Q: A tryptophan sits among leucines and charged residues on a helical face of hemerythrin from Hydrogenophilaceae, our target. What do we know about a minibinder placed there?

Target: MANDKSGFTPLEWRPQLAVGHEKIDKDHKRLIELINEVQSLFVTHASMGVLTLALDALHDYTRDHFAREESVMRKIDYPHFHKHAQAHETLVRRLNDLTEKILLAHSQQTSADSLPKENKEALLQLLRDWLIHHVIQEDLKMRDYLLGAAV

Starting binder: MTREELKQALYDYFMENSYEGFKLIDGEGLSEEEVQAKFDAMMDEMTKDMDAEAIKLQLDVLAGPQ

Predicted structure:
């Protein structure tokens, strides 16, 4: 139930997330792993340098994954390509904004002006919430078109 | 669970876990009432085209299986 207050809840791949394209599905599994790694590093008080590298890796992989998805969408003449690509641009921008605020808050955690630790955790949870929502709302819609293209 | 019950459960999850982050990202310069309205609008937009199965999947992935 969504009311669990036990703290860290790692994302788990579920078969219902599969869009039916080997490369895209592999990317989504890897994104889940990267998100879980970032959250684990934050919860275990990783150094600023380690956290920065992990957030940069997540950002870079997300951007590369979106480019691969867009390539697939072009190959199958996906009718919602432009709207889906706009969602990608928006999410990359939001990911950049979240990353900057997370890193700033992490570097300032003893300052009177710093964000509380609970707020930094909420920023990380928002980052994962947006990425998972994108997979479910936008990427799963490709499933029927990927199946149709294979016929 | 009905779609409306699942929508409420997702809303409750986001309020408990993501609302403070939302305030920091999208609430700068806004009153508490304005931030709440903006958050509610985001949740409505997020779920408007999702059926019960999609909402349940999102909850299961984010919060763990029910």

A: Every structure and binding effect here is predicted by computer, not measured in a laboratory. Mutations are in the three-helix binder, and the residues they touch are the target's. Each round is compared with the parent sequence, the best design so far.

Q: The first round is p.Ala37Glu, where alanine in helix 2 has no lasting target contact. Is the predicted binder stronger or weaker?

A: Neither; it is equivalent. Glutamate also stays clear of the target.

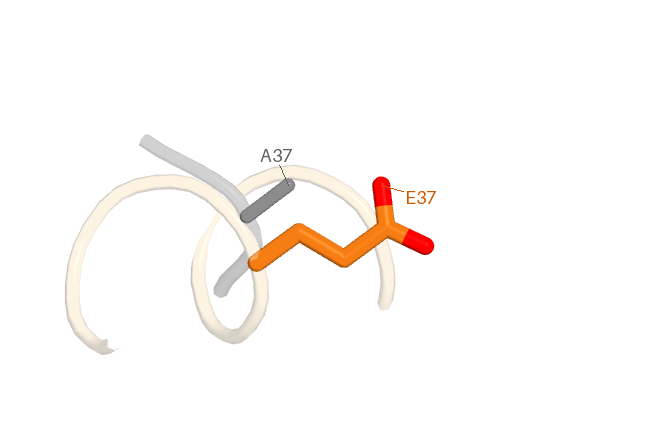
p.Ala37Glu, with no target residue near enough to draw; close-ups show old side chains in gray, new in orange and target residues in blue. Here and below, any dashes link polar atoms that lie close in one sampled model; the text follows the consensus of the predictions, so the two can differ.

Q: Ser18 in helix 1 touches Leu126 and hydrogen-bonds to Asp129. What happens to predicted binding with p.Ser18Ala?

A: It is roughly unchanged. Alanine keeps only the Leu126 contact, so the hydrogen bond seems dispensable.

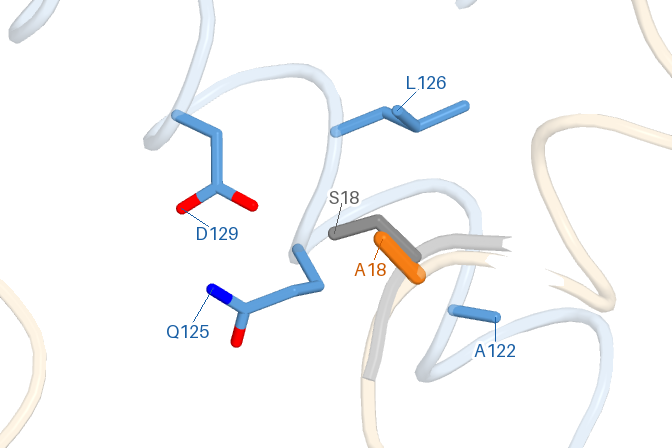
p.Ser18Ala near target Leu126 and Asp129.

Q: Asp60 in helix 3 lies against Arg14. Say we make p.Asp60Asn: predicted gain, loss or no real change?

A: No real change. Asparagine loses that contact, suggesting the negative charge contributes little.

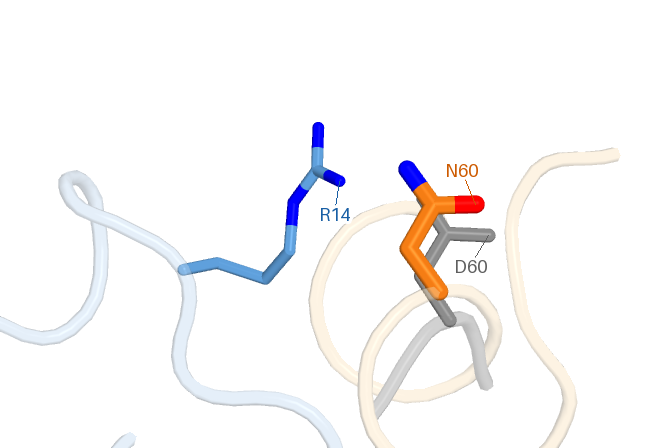
p.Asp60Asn near target Arg14.

Q: Neighboring Val61 nestles against Arg14, Leu17 and Ile132. Is p.Val61Trp predicted to bind more strongly or weakly?

A: More weakly. Tryptophan leaves Arg14, reaches Leu11, Ile32 and Ile136, and hydrogen-bonds to Glu12's backbone. Despite these additions, it may be too bulky to sit comfortably.

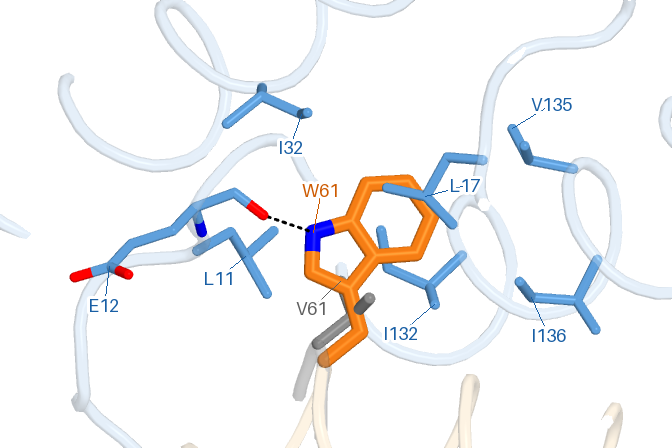
p.Val61Trp among target Leu11, Glu12, Leu17, Ile32, Ile132 and Ile136.

Q: In helix 1, Gly21 grazes Ala122, Leu123 and Leu126, and Asp26 grazes Arg94. What is expected from p.Gly21Val with p.Asp26Leu?

A: Much weaker binding, with no reliable placement of the binder. Valine may crowd the helices, or losing the charge near Arg94 may matter; the pair cannot be separated.

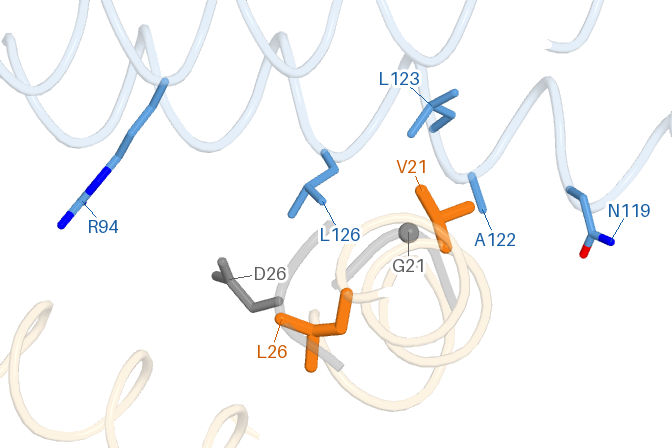
p.Gly21Val and p.Asp26Leu near target Arg94, Ala122, Leu123 and Leu126.

Q: Met46 in helix 2 rests on His133. Does p.Met46Tyr bring a predicted gain or loss?

A: No real change. Tyrosine keeps that packing and adds a backbone hydrogen bond to His133. The binder shifts, trading contacts along helix 1, which may offset any benefit.

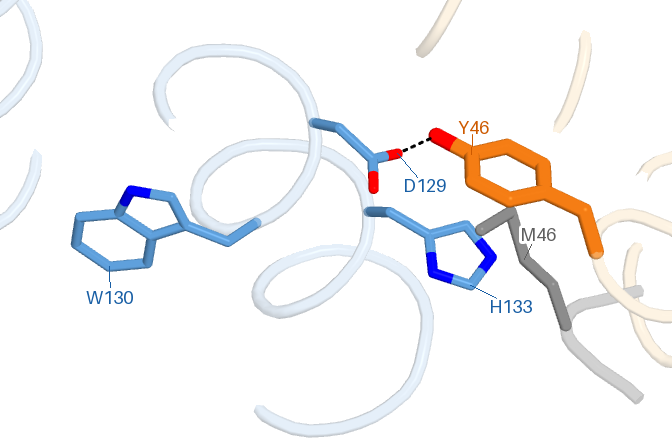
p.Met46Tyr near target Asp129, Trp130 and His133.

Q: Glu16 in helix 1 has no persistent partner. Is p.Glu16Tyr a stronger or weaker binder in the model?

A: Neither. Tyrosine finds no steady partner either.

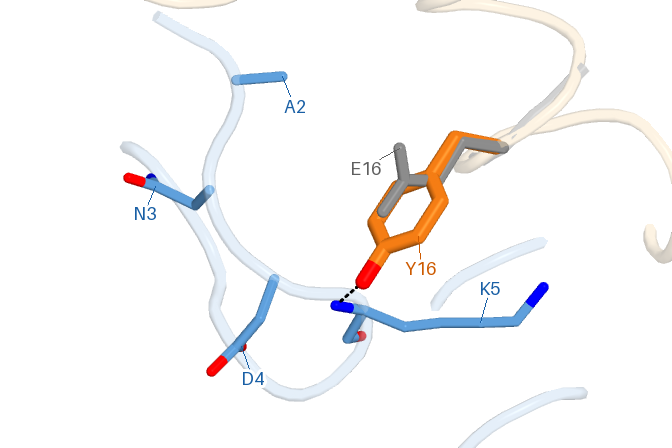
p.Glu16Tyr near target Ala2, Asn3, Asp4 and Lys5.

Q: Back to Val61, against Arg14, Leu17 and Ile132. What happens to predicted binding with p.Val61Asp?

A: It gets far weaker, and no convincing complex emerges. Even with Arg14 nearby, burying a charge among hydrophobic residues is probably costly.

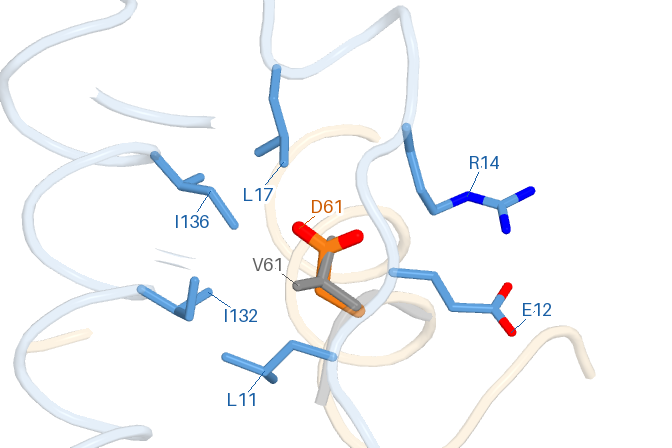
p.Val61Asp, overlaid on the parent's pose, near target Arg14, Leu17 and Ile132.

Q: In helix 1, Glu20 skims Asn119 and Ala122, while Leu24 contacts Asn119 and Leu123. Say we combine p.Glu20Arg and p.Leu24Ile: predicted gain or loss?

A: Gain, and this becomes the parent sequence. Arginine lies against Glu118 and Asn119, and isoleucine adds Lys101 to leucine's partners. Charge complementarity or packing could explain it, but neither mutation is isolated.

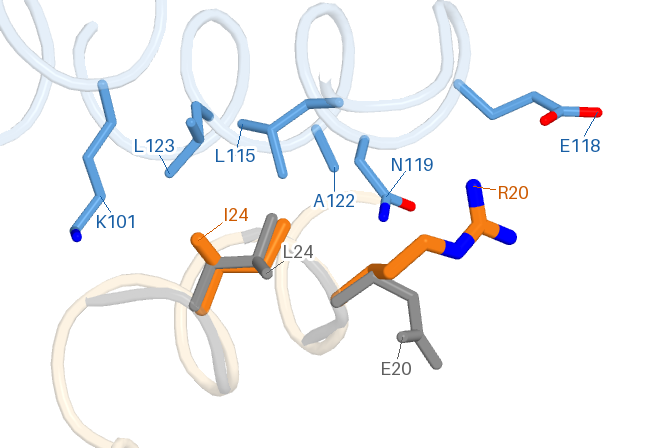
p.Glu20Arg and p.Leu24Ile near target Lys101, Glu118, Asn119 and Leu123.

Q: Next, p.Arg20Glu replaces that arginine, and p.Gln58Glu replaces a helix 3 glutamine that hydrogen-bonds to His133 and packs against it and Ile136. Stronger or weaker, as modelled?

A: Weaker. Binder Glu20 only brushes Glu121, while Glu58 keeps the hydrogen bond but stops packing against His133. Added negative charge may suit this partly acidic face poorly, though either mutation could be responsible.

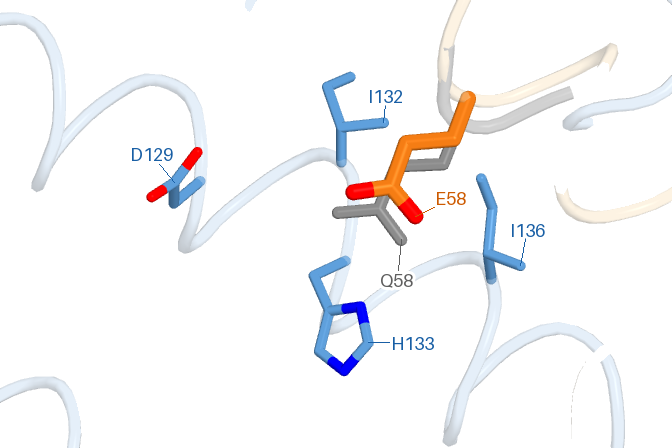
p.Gln58Glu near target Asp129, Ile132, His133 and Ile136.

Q: Met42 in helix 2 leans on Trp130. What does p.Met42Tyr do to predicted binding?

A: It improves, and the mutation joins the parent sequence. Tyrosine hardly reaches Trp130, and some helix 1 contacts disappear, so the contacts don't explain the gain.

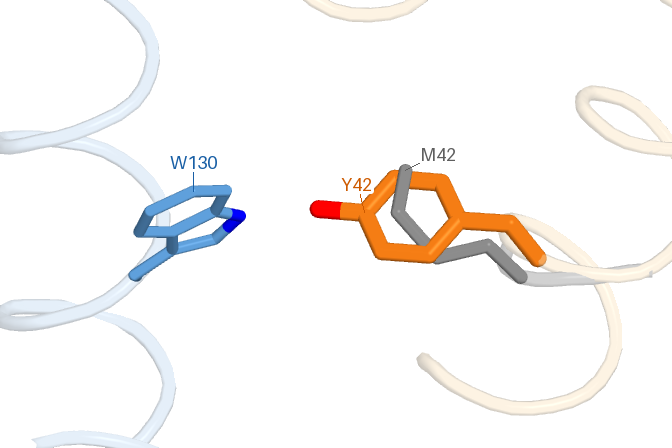
p.Met42Tyr beside target Trp130.

Q: Phe22 in helix 1 brushes Leu126, and Asp49 in a loop brushes Gln137. Predicted gain or loss with p.Phe22Gly and p.Asp49Ser?

A: A large loss. Serine hydrogen-bonds to Gln137, but glycine merely skims Gln125, and binder Tyr13 and Asn17 let go of that residue. Glycine may destabilize helix 1, although serine's share is unknown.

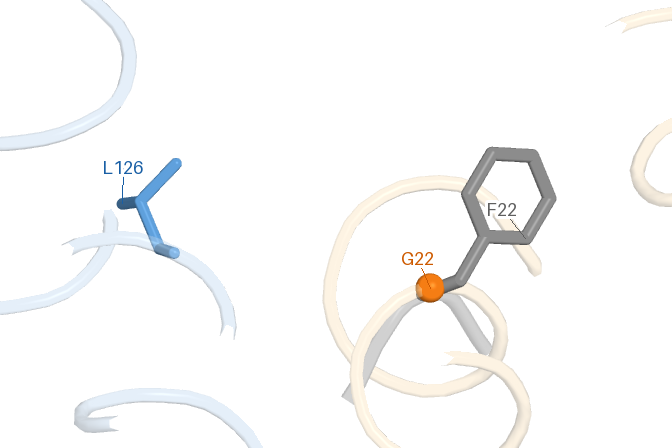
p.Phe22Gly near target Leu126.

Q: Gln58 now packs against His133 and Ile136. Is p.Gln58Leu predicted to be stronger or weaker?

A: Stronger, so it enters the parent sequence. Leucine keeps those partners and adds Ile132, while binder Asp60 gains a backbone hydrogen bond to Arg14. A nonpolar side chain probably suits the isoleucines better.

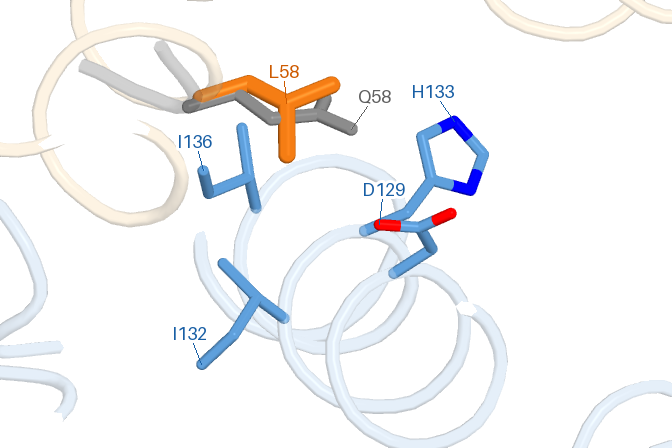
p.Gln58Leu near target Ile132, His133 and Ile136.

Q: Leu62 in helix 3 contacts Arg128, Asp129 and Ile132, with a backbone hydrogen bond to Arg128. What is the prediction for p.Leu62Met?

A: Binding gets much weaker. Methionine retains all of this and adds Leu11, so contacts offer no explanation. Leucine's branched shape may fit better.

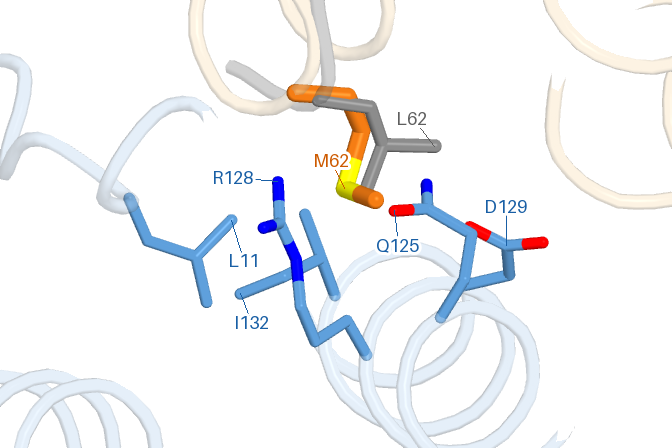
p.Leu62Met among target Leu11, Arg128, Asp129 and Ile132.

Q: Ile24 sits against Asn119 and Leu123. Say we introduce p.Ile24Arg: expected gain or loss?

A: A large loss. Arginine touches Glu118 and Ala122 and hydrogen-bonds to Asn119, but abandons Leu123 and approaches positively charged Lys101. Repulsion and lost hydrophobic packing probably both contribute.

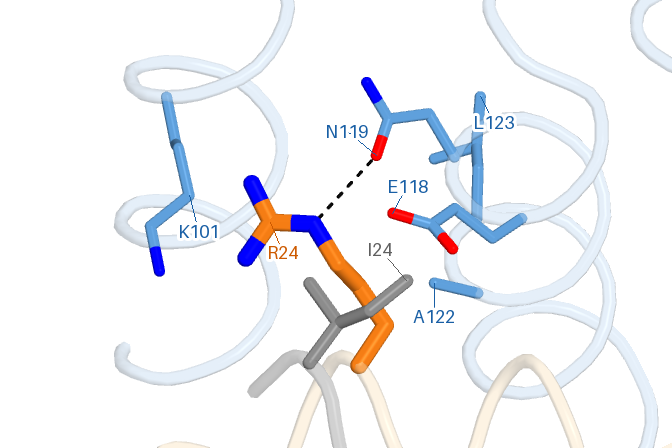
p.Ile24Arg near target Lys101, Glu118, Asn119, Ala122 and Leu123.

Q: Leu57 in helix 3 touches Arg14, Gln16, Leu17 and Ile136. Is p.Leu57Met stronger or weaker in the prediction?

A: Neither, so leucine stays. Methionine exchanges Arg14 for Leu140, apparently an even trade between flexible nonpolar side chains.

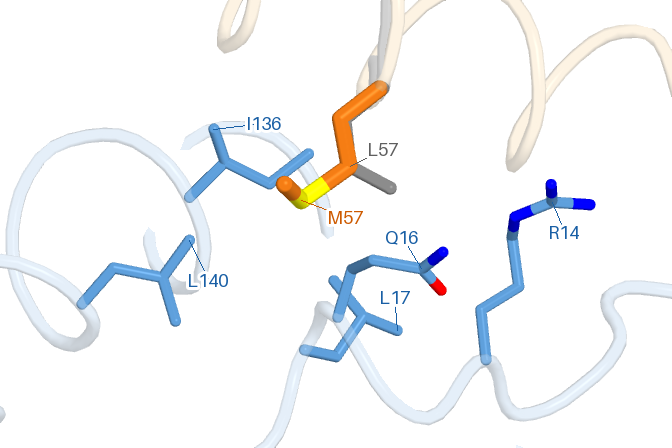
p.Leu57Met among target Arg14, Gln16, Leu17, Ile136 and Leu140.

Q: Arg20 now contacts Glu118 and Ala122; Ile25, also in helix 1, contacts Leu98, Lys101, Leu126 and Trp130. What happens to predicted binding with p.Arg20Asp and p.Ile25Val?

A: Little changes, and the parent sequence stands. Aspartate just grazes Ala122, and valine loses only Leu98. Unless the effects cancel, the binder doesn't need a positive charge at position 20.

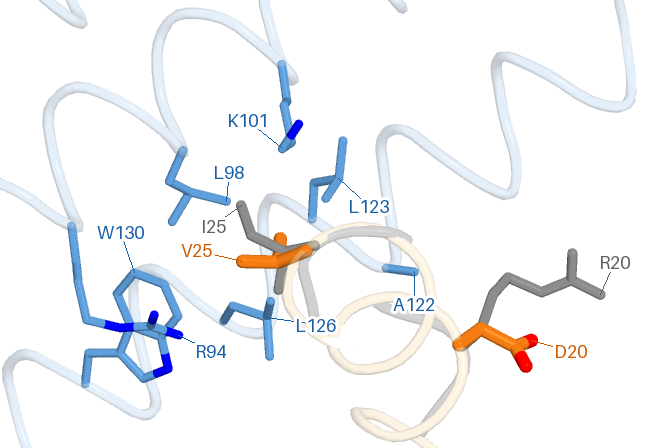
p.Arg20Asp and p.Ile25Val near target Leu98, Lys101, Ala122, Leu126 and Trp130.

Q: Loop residue Met50 skims His133, Ile136 and Gln137, while Leu62 contacts Arg128, Asp129 and Ile132. Predicted gain or loss from p.Met50Glu with p.Leu62Ala?

A: A large loss. Glutamate forms a salt bridge with Lys141, but alanine retains only the backbone hydrogen bond to Arg128. Lost packing is a plausible cause, though glutamate may contribute.

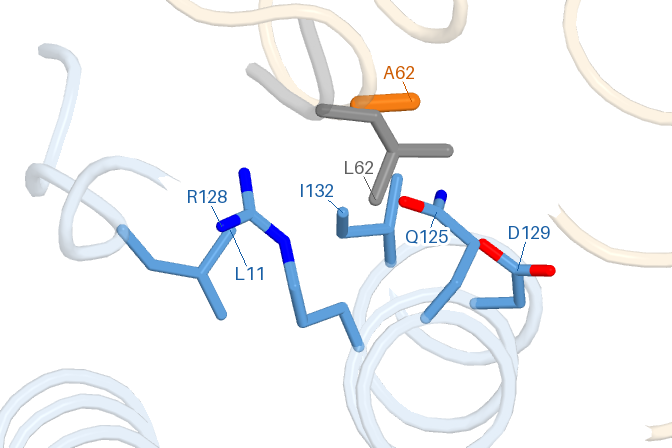
p.Leu62Ala near target Arg128, Asp129 and Ile132.

Q: Met46 meets His133 through packing and a backbone hydrogen bond; Leu57 touches Arg14, Gln16, Leu17 and Ile136. With p.Met46Ser and p.Leu57Tyr, is predicted binding stronger or weaker?

A: Far weaker. Serine keeps only the hydrogen bond, and tyrosine just brushes Gln16, Ile136, Leu140 and Arg143. Both positions lose packing, and either could account for the drop.

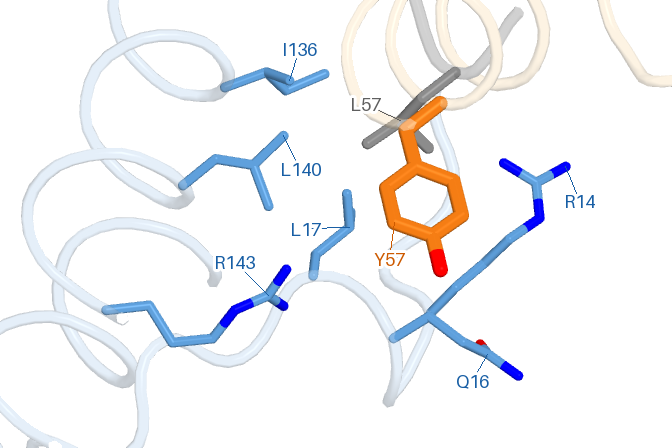
p.Leu57Tyr near target Gln16, Leu17, Ile136, Leu140 and Arg143.

Q: Which design is best overall?

A: The one carrying p.Glu20Arg, p.Leu24Ile, p.Met42Tyr and p.Gln58Leu. It has a confidently modelled interface and is predicted to bind far better than the starting binder.

Final binder: MTREELKQALYDYFMENSYRGFKIIDGEGLSEEEVQAKFDAYMDEMTKDMDAEAIKLLLDVLAGPQ

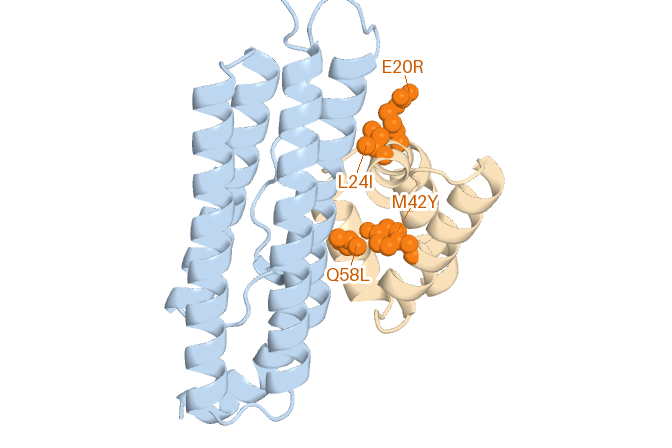
The final complex, with the target pale blue, the binder pale orange and side chains that differ from the start as orange spheres.

Q: What does this target want from a binder?

A: The predictions favor well-fitted nonpolar side chains on two patches. Binder helix 3 covers the patch around target Leu17, Ile132 and Ile136, using leucine or methionine at 57, leucine at 58, compact valine at 61 and leucine specifically at 62. Helix 1 covers target Leu123, Leu126 and Trp130, using aliphatic residues at 24 and 25. In helix 2, the predictions favor tyrosine at 42, for unclear reasons, and accept methionine or tyrosine at 46 against target His133.

They argue against charge or bulk at binder position 61 and a positive charge at 24, near target Lys101. Evidence for keeping the binder's Gly21, Phe22 and Asp26 is less certain, coming only from paired mutations. The polar side chains at 18 and the charge at 60 appear optional, and extra contacts alone do not reliably improve predicted binding.